# Shaping a minibinder against a poppy major latex protein

The target is a Bet v I/major latex protein domain-containing protein from Papaver, the poppy genus; the sequence used here may be one domain of it. The binding site combines a β-strand near the target's N-terminus with a helix near its C-terminus and the adjoining loops.

Target sequence: MAQIHRLHAEVELKNCTADQFYGFLKNEMTTLPQVIPHIFKSFQILAGDGKSEGTIWLSKVAMGTSHVEMAKEKIEAIDDESRTFSVSVVDGDILRMYPKFEYTLAVTPLVTQGSEQSCLLKLSVEYEKENEDVPHPHQYVEVATSSIKAIASHLANKS

Starting minibinder, 65 residues: MREFTVVIPFERDGRRYTLTRTQYEDGDVIIRFARAYRENGEEDPEAAVDLFDEGVAILRRRLAQ

Structure prediction before any mutation:
Amino acid sequence: MAQIHRLHAEVELKNCTADQFYGFLKNEMTTLPQVIPHIFKSFQILAGDGKSEGTIWLSKVAMGTSHVEMAKEKIEAIDDESRTFSVSVVDGDILRMYPKFEYTLAVTPLVTQGSEQSCLLKLSVEYEKENEDVPHPHQYVEVATSSIKAIASHLANKS
Amino acid sequence: MREFTVVIPFERDGRRYTLTRTQYEDGDVIIRFARAYRENGEEDPEAAVDLFDEGVAILRRRLAQ
């Protein structure tokens, strides 16, 4: 019987507002190869406008020192009011290990001492494993949180 | 750069688990995640998800003292 699993991670950004980070996700994802070239080797919109449900993009992401993974991903849901979106992998070698692989990112203002100068990102990954011997996809969560950290560094320098 | 991991044994519904909570700090960025393991060593991601916020609260109290 196939079982759906979930992983969670949080990233707190002490010097980045929710609007700053979410704005990058909505409008600047195609700059990822310039912003974090050691992680993103390319990022191309294949269909859609890059910021609406149904957008499909193609990414090439470094997984370790000599391995690059390609994936086509689709925006499955987006809610600008809650700064939340979900993306599923629709093509890529990752589907050999994880026939279902979907992630959700929510960007929430974090009030510290009455100030909204920071935000909390909640990442969840929902997946199926091809078989019991497939490891849980912590490697992909780590790449995602590393990417968030690198984007936050970029945004801090830009301001 | 600072990495801090807390290993917390807990019991739920008559089963014993080990929860590891990791906080990784680098400047203005804090990354947090948890993993849970059954007694036989098998990872149980659903247990980690269920206790994610509880483990963060425990870690925050330890860091505040």

All structures and outcomes described here are computed, and none has been measured in the laboratory. Each round makes a substitution in the working design, the best binder found up to that point.

## The rim of the site and the paired strands

Round 1 makes Asp26→Gln in the binder's second strand, where the aspartate rests against target Lys149 and forms a salt bridge with it. Predicted affinity is about the same, and Asp26 stays. Glutamine hydrogen-bonds to the lysine, while binder Tyr24 stops doing so. A neutral polar partner seems sufficient here.

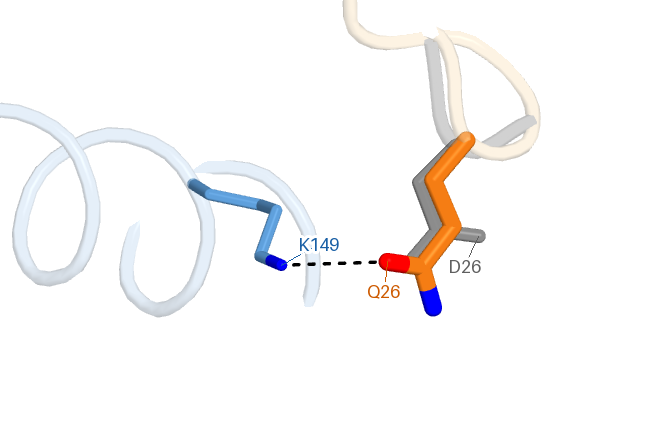
Asp26→Gln beside target Lys149, with the old side chain in gray, the new one in orange and the target in blue. These views use one predicted model apiece and draw its polar contacts as dashes; a bond that most other predictions lack is treated as absent in the text.

Round 2 tries Val49→Ala in the binder's helix, where valine lies against target Arg6 and His8. The variant scores level with the working design and is set aside. Alanine reaches both residues, suggesting that bulk matters little. Binder Tyr24, Arg35 and Pro45 lose their respective contacts with target Lys149, Glu142 and Leu7 at no apparent cost.

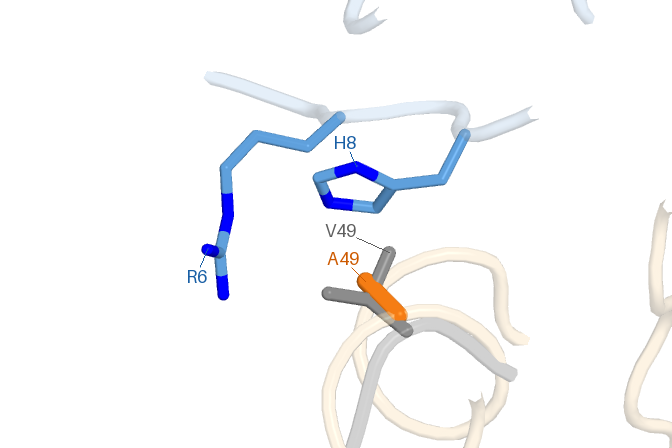
Val49→Ala with target Arg6 and His8.

In round 3, Ile30→Met alters a third-strand residue that pairs its backbone with target Glu12 and lays its side chain against Glu12 and Lys14. Predicted binding is essentially unchanged, so isoleucine remains. Methionine keeps the backbone hydrogen bond but gives up the packing, a loss perhaps offset by a new salt bridge between binder Glu25 and target Lys14.

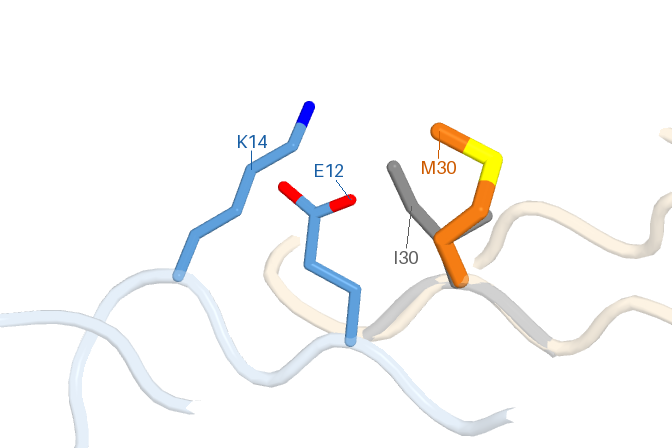
Ile30→Met with target Glu12 and Lys14.

## The target's helix and the loop before it

Round 4 introduces Glu43→Ile in a binder loop. The glutamate contacts target His136 and His138 and hydrogen-bonds to the latter. Predicted affinity decreases sharply, and the substitution is rejected. Isoleucine retains only His136, and neighboring contacts rearrange. The likely cause is the loss of a polar partner for His138, which a new hydrogen bond from binder Arg35 to that histidine does not appear to replace.

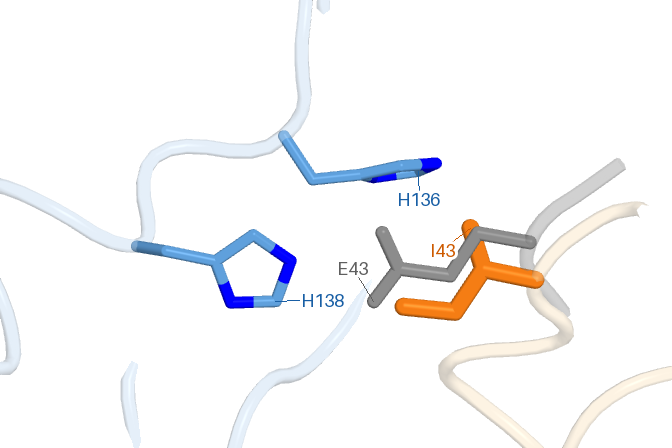
Glu43→Ile with target His136 and His138.

Round 5 makes Tyr24→Arg in the second strand, replacing a side chain that hydrogen-bonds to target Lys149. The variant is predicted to bind more tightly and becomes the working design. Arg24 forms a salt bridge with target Glu142, while binder Arg35 loses its own. Position 24 may be the better place from which to offer this glutamate a positive charge.

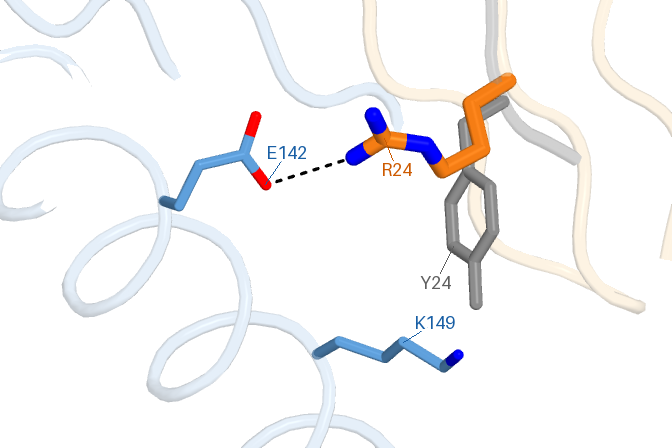
Tyr24→Arg with target Glu142 and Lys149.

In round 6, Pro45→Tyr changes a residue early in the binder's helix that nestles against target Leu7 and His136. The modelled interface deteriorates greatly, and proline is kept. Tyrosine touches the same residues, but binder Glu43 loses its His136 contact and its hydrogen bond to target His138, and binder Phe33 leaves target Ala9. The large ring, or the loss of proline's rigidity, probably disturbs the adjacent loop.

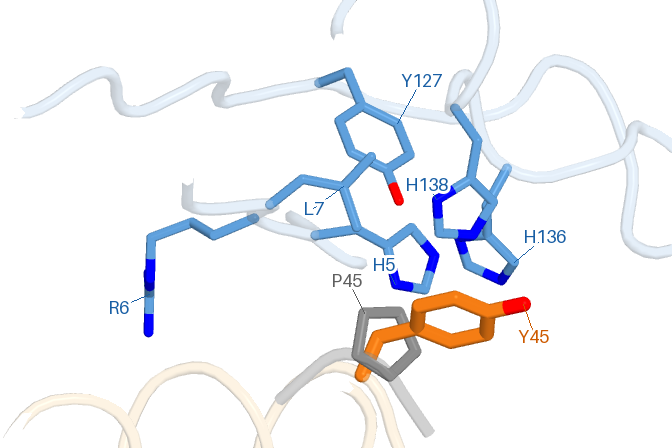
Pro45→Tyr among target residues including Leu7, Tyr127, His136 and His138.

## The target's strand and the nearby histidines

Round 7 tests Glu46→Ser in the binder's helix, where glutamate touches and hydrogen-bonds to target His5. The substitution is computed to be neutral and is not adopted. Serine only grazes target His5 and Arg6, while binder Val49 picks up target Leu7. The hydrogen bond appears dispensable.

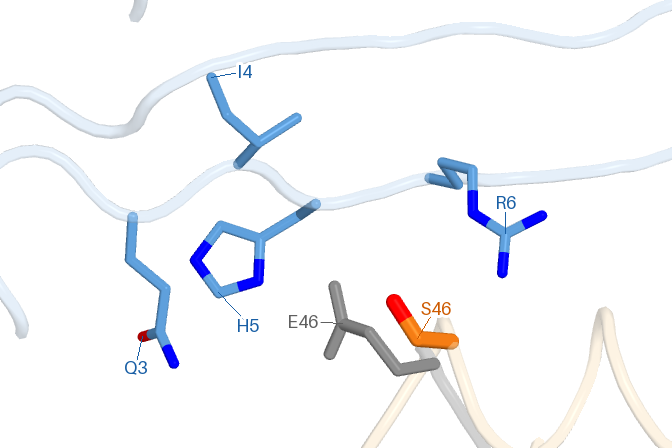
Glu46→Ser with target Gln3, Ile4, His5 and Arg6.

Round 8 makes Ile30→Leu at the strand position lying against target Glu12 and Lys14. Predicted affinity holds steady, and Ile30 stays. Leucine preserves both the packing and the backbone bond to Glu12. Taken with the methionine result, this suggests that the backbone matters more here than the exact side-chain shape.

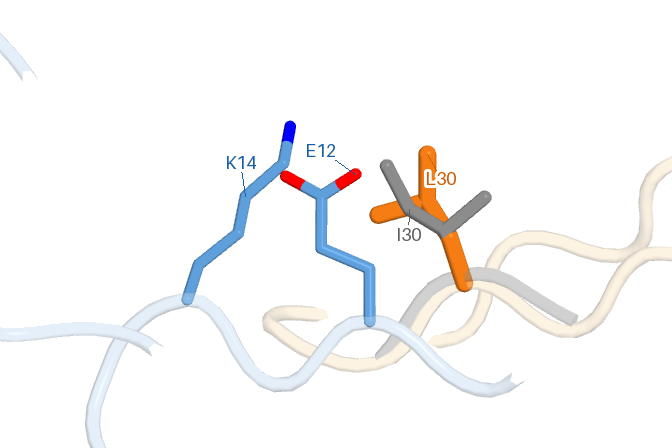
Ile30→Leu with target Glu12 and Lys14.

In round 9, Glu43→Leu replaces the loop glutamate that touches target His136 and hydrogen-bonds to His138. The variant scores far below the working design and is discarded. Like isoleucine, leucine keeps His136 and loses His138. Elsewhere, binder Asp28 gains a hydrogen bond to target Asn15, and binder Glu46 loses one to target His5. Since differently shaped hydrophobic residues fare alike, the missing carboxylate is the likeliest explanation.

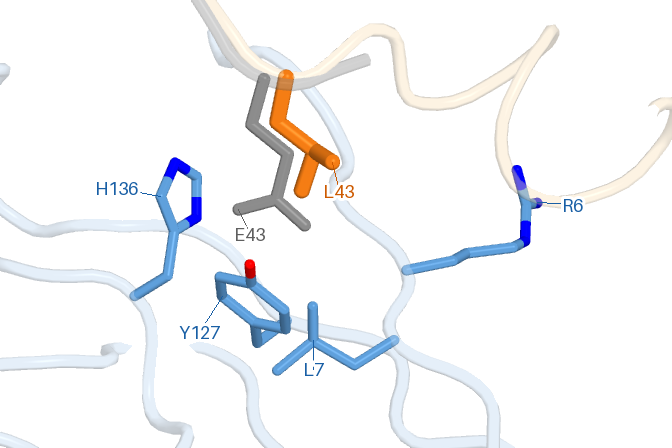
Glu43→Leu with target Arg6, Leu7, Tyr127 and His136, the old binder superimposed on the new pose.

Round 10 tries Phe33→Tyr in the third strand, where the ring meets target Ala9. The modelled interface is no better or worse, so phenylalanine remains. Tyrosine makes the same contact, and its hydroxyl apparently finds nothing to add.

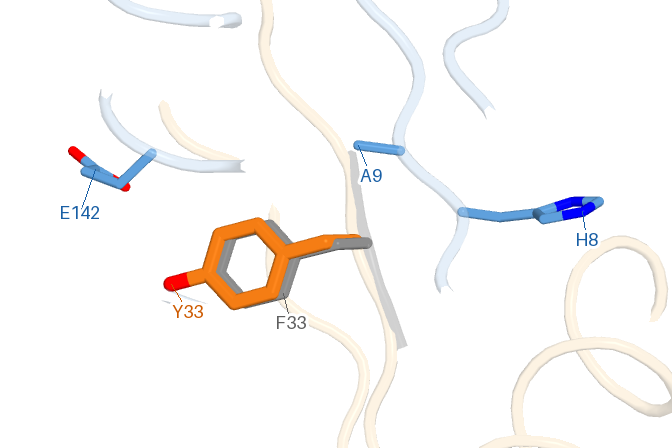
Phe33→Tyr with target His8, Ala9 and Glu142.

Round 11 makes Arg32→Lys in the same strand. The arginine pairs its backbone with target Glu10 and forms a salt bridge with Glu12. Predicted binding is comparable, and Arg32 is retained. Lysine preserves both interactions and also leans on Glu10, so either positive side chain seems to suit this acidic patch.

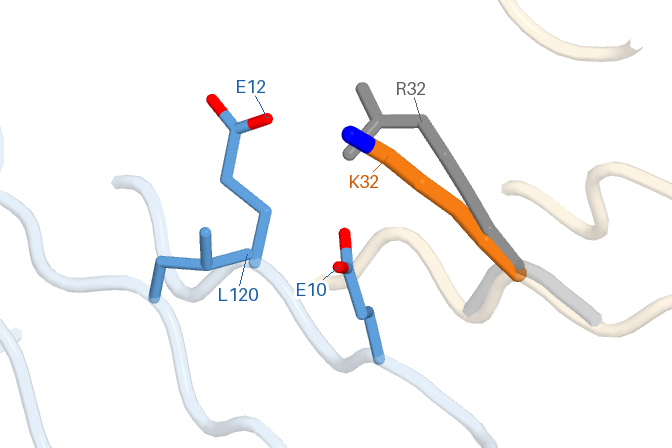
Arg32→Lys with target Glu10, Glu12 and Leu120.

In round 12, Ile31→Pro changes the third-strand residue that sits against both Val11 in the target's strand and Thr145 in its helix. The substitution is computed to be highly unfavorable and is dropped. The variant cannot be placed reliably on the target, so its contacts are unknown. Proline lacks an amide hydrogen and restricts the backbone, and it probably distorts the strand that pairs with the target.

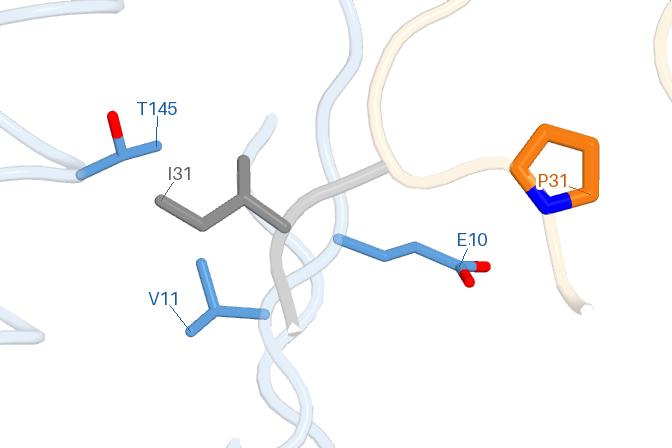
Ile31→Pro with target Glu10, Val11 and Thr145, the variant superimposed on the earlier design's pose.

Round 13 introduces Arg35→Asn farther along the third strand, where arginine lies against target His138. Predicted affinity decreases, and arginine stays. Asparagine scarcely reaches the histidine, and binder Glu46 loses hold of target His5. Because serine at position 46 is tolerated, the shorter reach at position 35 is the more plausible cause.

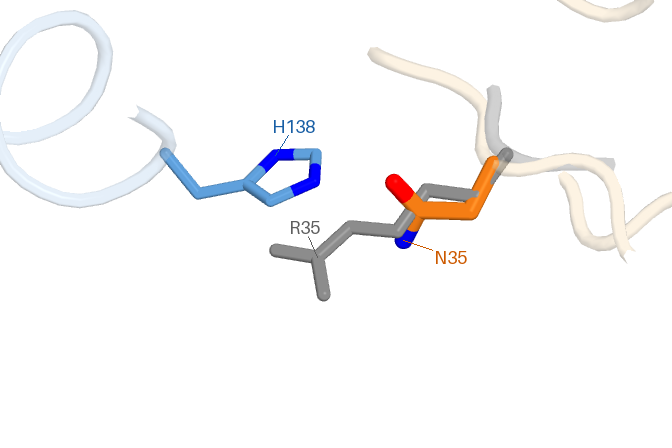
Arg35→Asn with target His138.

Round 14 reverses a charge with Glu46→Arg, at the helix position that hydrogen-bonds to target His5. The variant scores about the same as the working design and is not carried forward. Arginine gives up His5 and sits near the positive charge of target Arg6. Tolerance of even this arrangement suggests that the position contributes little.

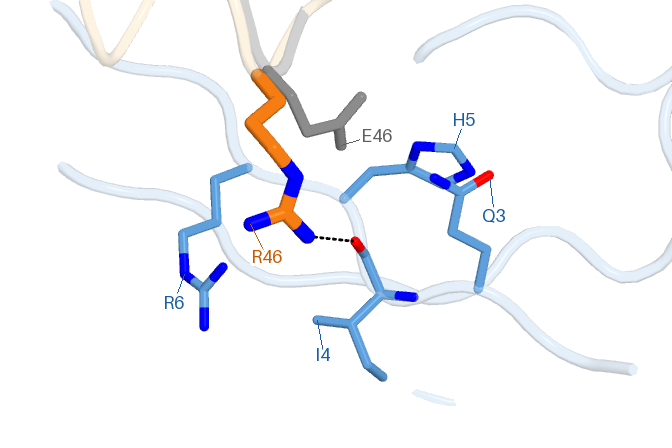
Glu46→Arg with target Gln3, Ile4, His5 and Arg6.

In round 15, Ile31→Val shortens the strand side chain that contacts target Val11 and Thr145. Predicted affinity hardly moves, and Ile31 remains. Valine keeps both contacts. Unlike proline, it is β-branched and well suited to a strand, which probably explains why it can stand in for isoleucine.

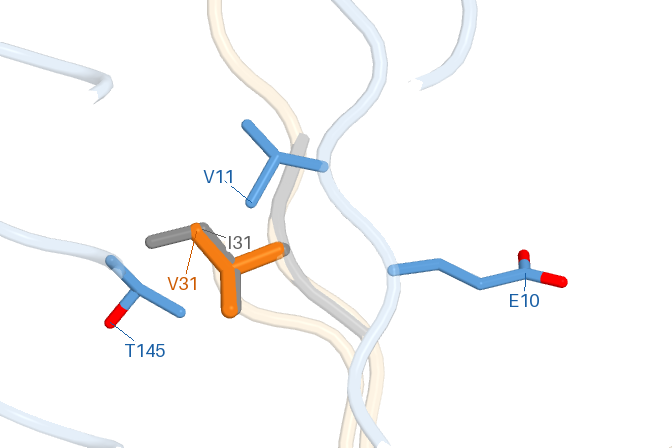
Ile31→Val with target Glu10, Val11 and Thr145.

## The binder's sheet in and around the interface

Round 16 makes Ile8→Leu in the binder's first strand, at a position with no persistent target contact. The change is computed to be neutral and is left out. Leucine also stays clear of the target, and the fold presumably accommodates either isomer.

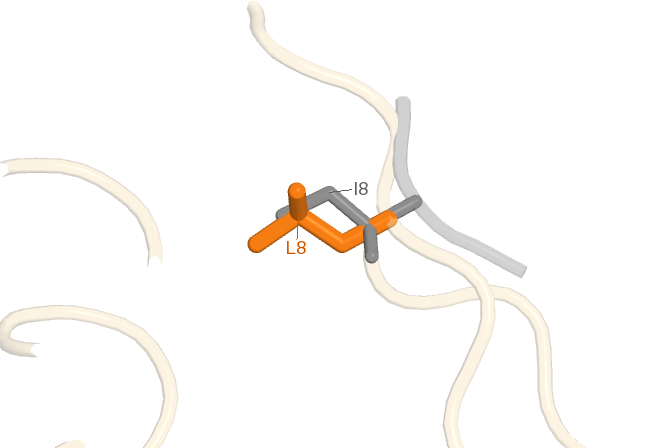
Ile8→Leu, with no target residue near enough to draw.

Round 17 tests Arg35→Lys at the third-strand position resting on target His138. The variant is predicted to bind about as tightly, leaving the working design unchanged. Lysine maintains the contact that asparagine largely loses. A long side chain seems useful here, although these variants do not separate length from positive charge.

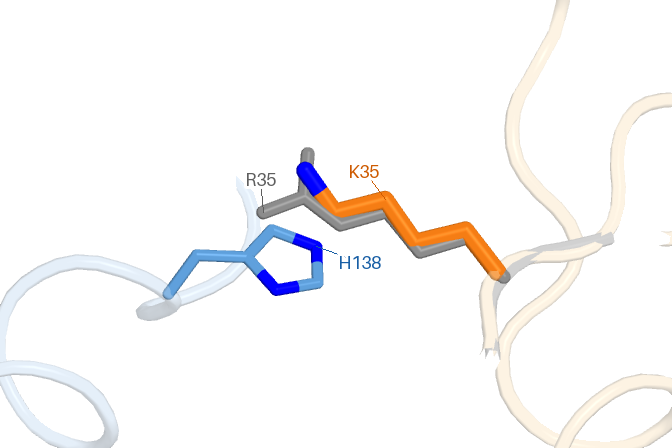
Arg35→Lys with target His138.

In round 18, Met1→Leu changes the binder's N-terminal residue, which only brushes target Lys149. Predicted affinity is much the same, and methionine stays. Leucine makes no lasting target contact, suggesting that the original touch is incidental.

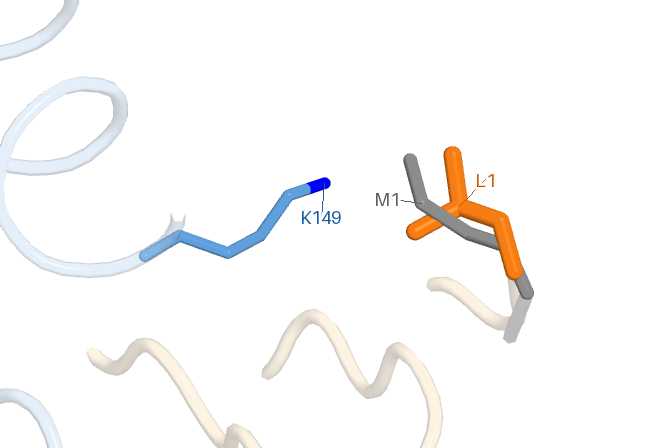
Met1→Leu with target Lys149.

Round 19 makes Arg21→Gln in the binder's second strand, where arginine has no persistent contact with the target. Predicted affinity increases greatly, and the variant becomes the working design. Glutamine does not engage the target either, and binder Phe33 loses its contact with target Ala9, so the contacts do not explain the gain. An effect on the binder's own fold or charge balance is possible but remains conjecture.

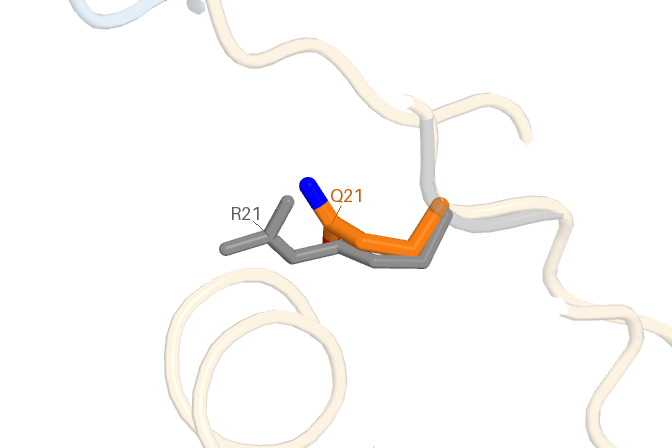
Arg21→Gln, with no target residue near enough to draw.

## The interface as a whole

The best design carries Arg21→Gln + Tyr24→Arg and is predicted to bind far more tightly than the starting minibinder.

Final sequence: MREFTVVIPFERDGRRYTLTQTQREDGDVIIRFARAYRENGEEDPEAAVDLFDEGVAILRRRLAQ

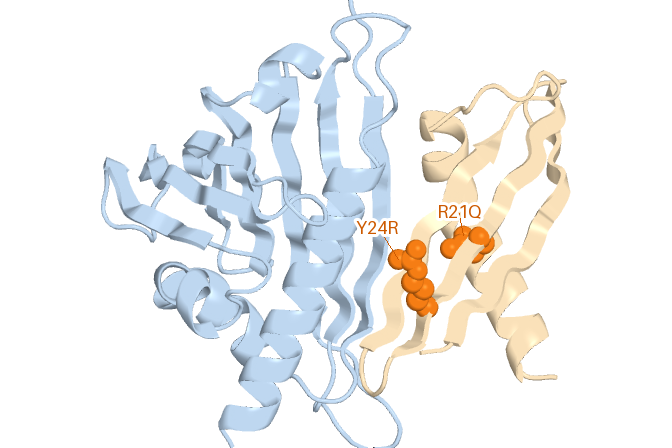
The final complex, with the target in pale blue, the binder in pale orange and the side chains that differ from the start as orange spheres.

The predictions favor a binder that pairs with the target's N-terminal strand, using backbone hydrogen bonds from binder Asp28, Ile30 and Arg32 to target Lys14, Glu12 and Glu10, respectively. Binder position 31 suits isoleucine or valine against target Val11 and Thr145. Position 30 accepts several hydrophobic shapes, and position 32 takes either arginine or lysine opposite target Glu12.

Along the target's helix, they favor arginine at binder position 24 facing target Glu142, together with glutamate at 43 and a long, positive side chain at 35 around target His138. Proline is preferred to tyrosine at binder position 45, whereas positions 26, 33, 46 and 49 tolerate the substitutions tried. Away from the interface, glutamine is strongly preferred to arginine at position 21. The binder changes to avoid, on these predictions, are proline at 31, an aliphatic side chain at 43, a bulky ring at 45 and a short, neutral side chain at 35.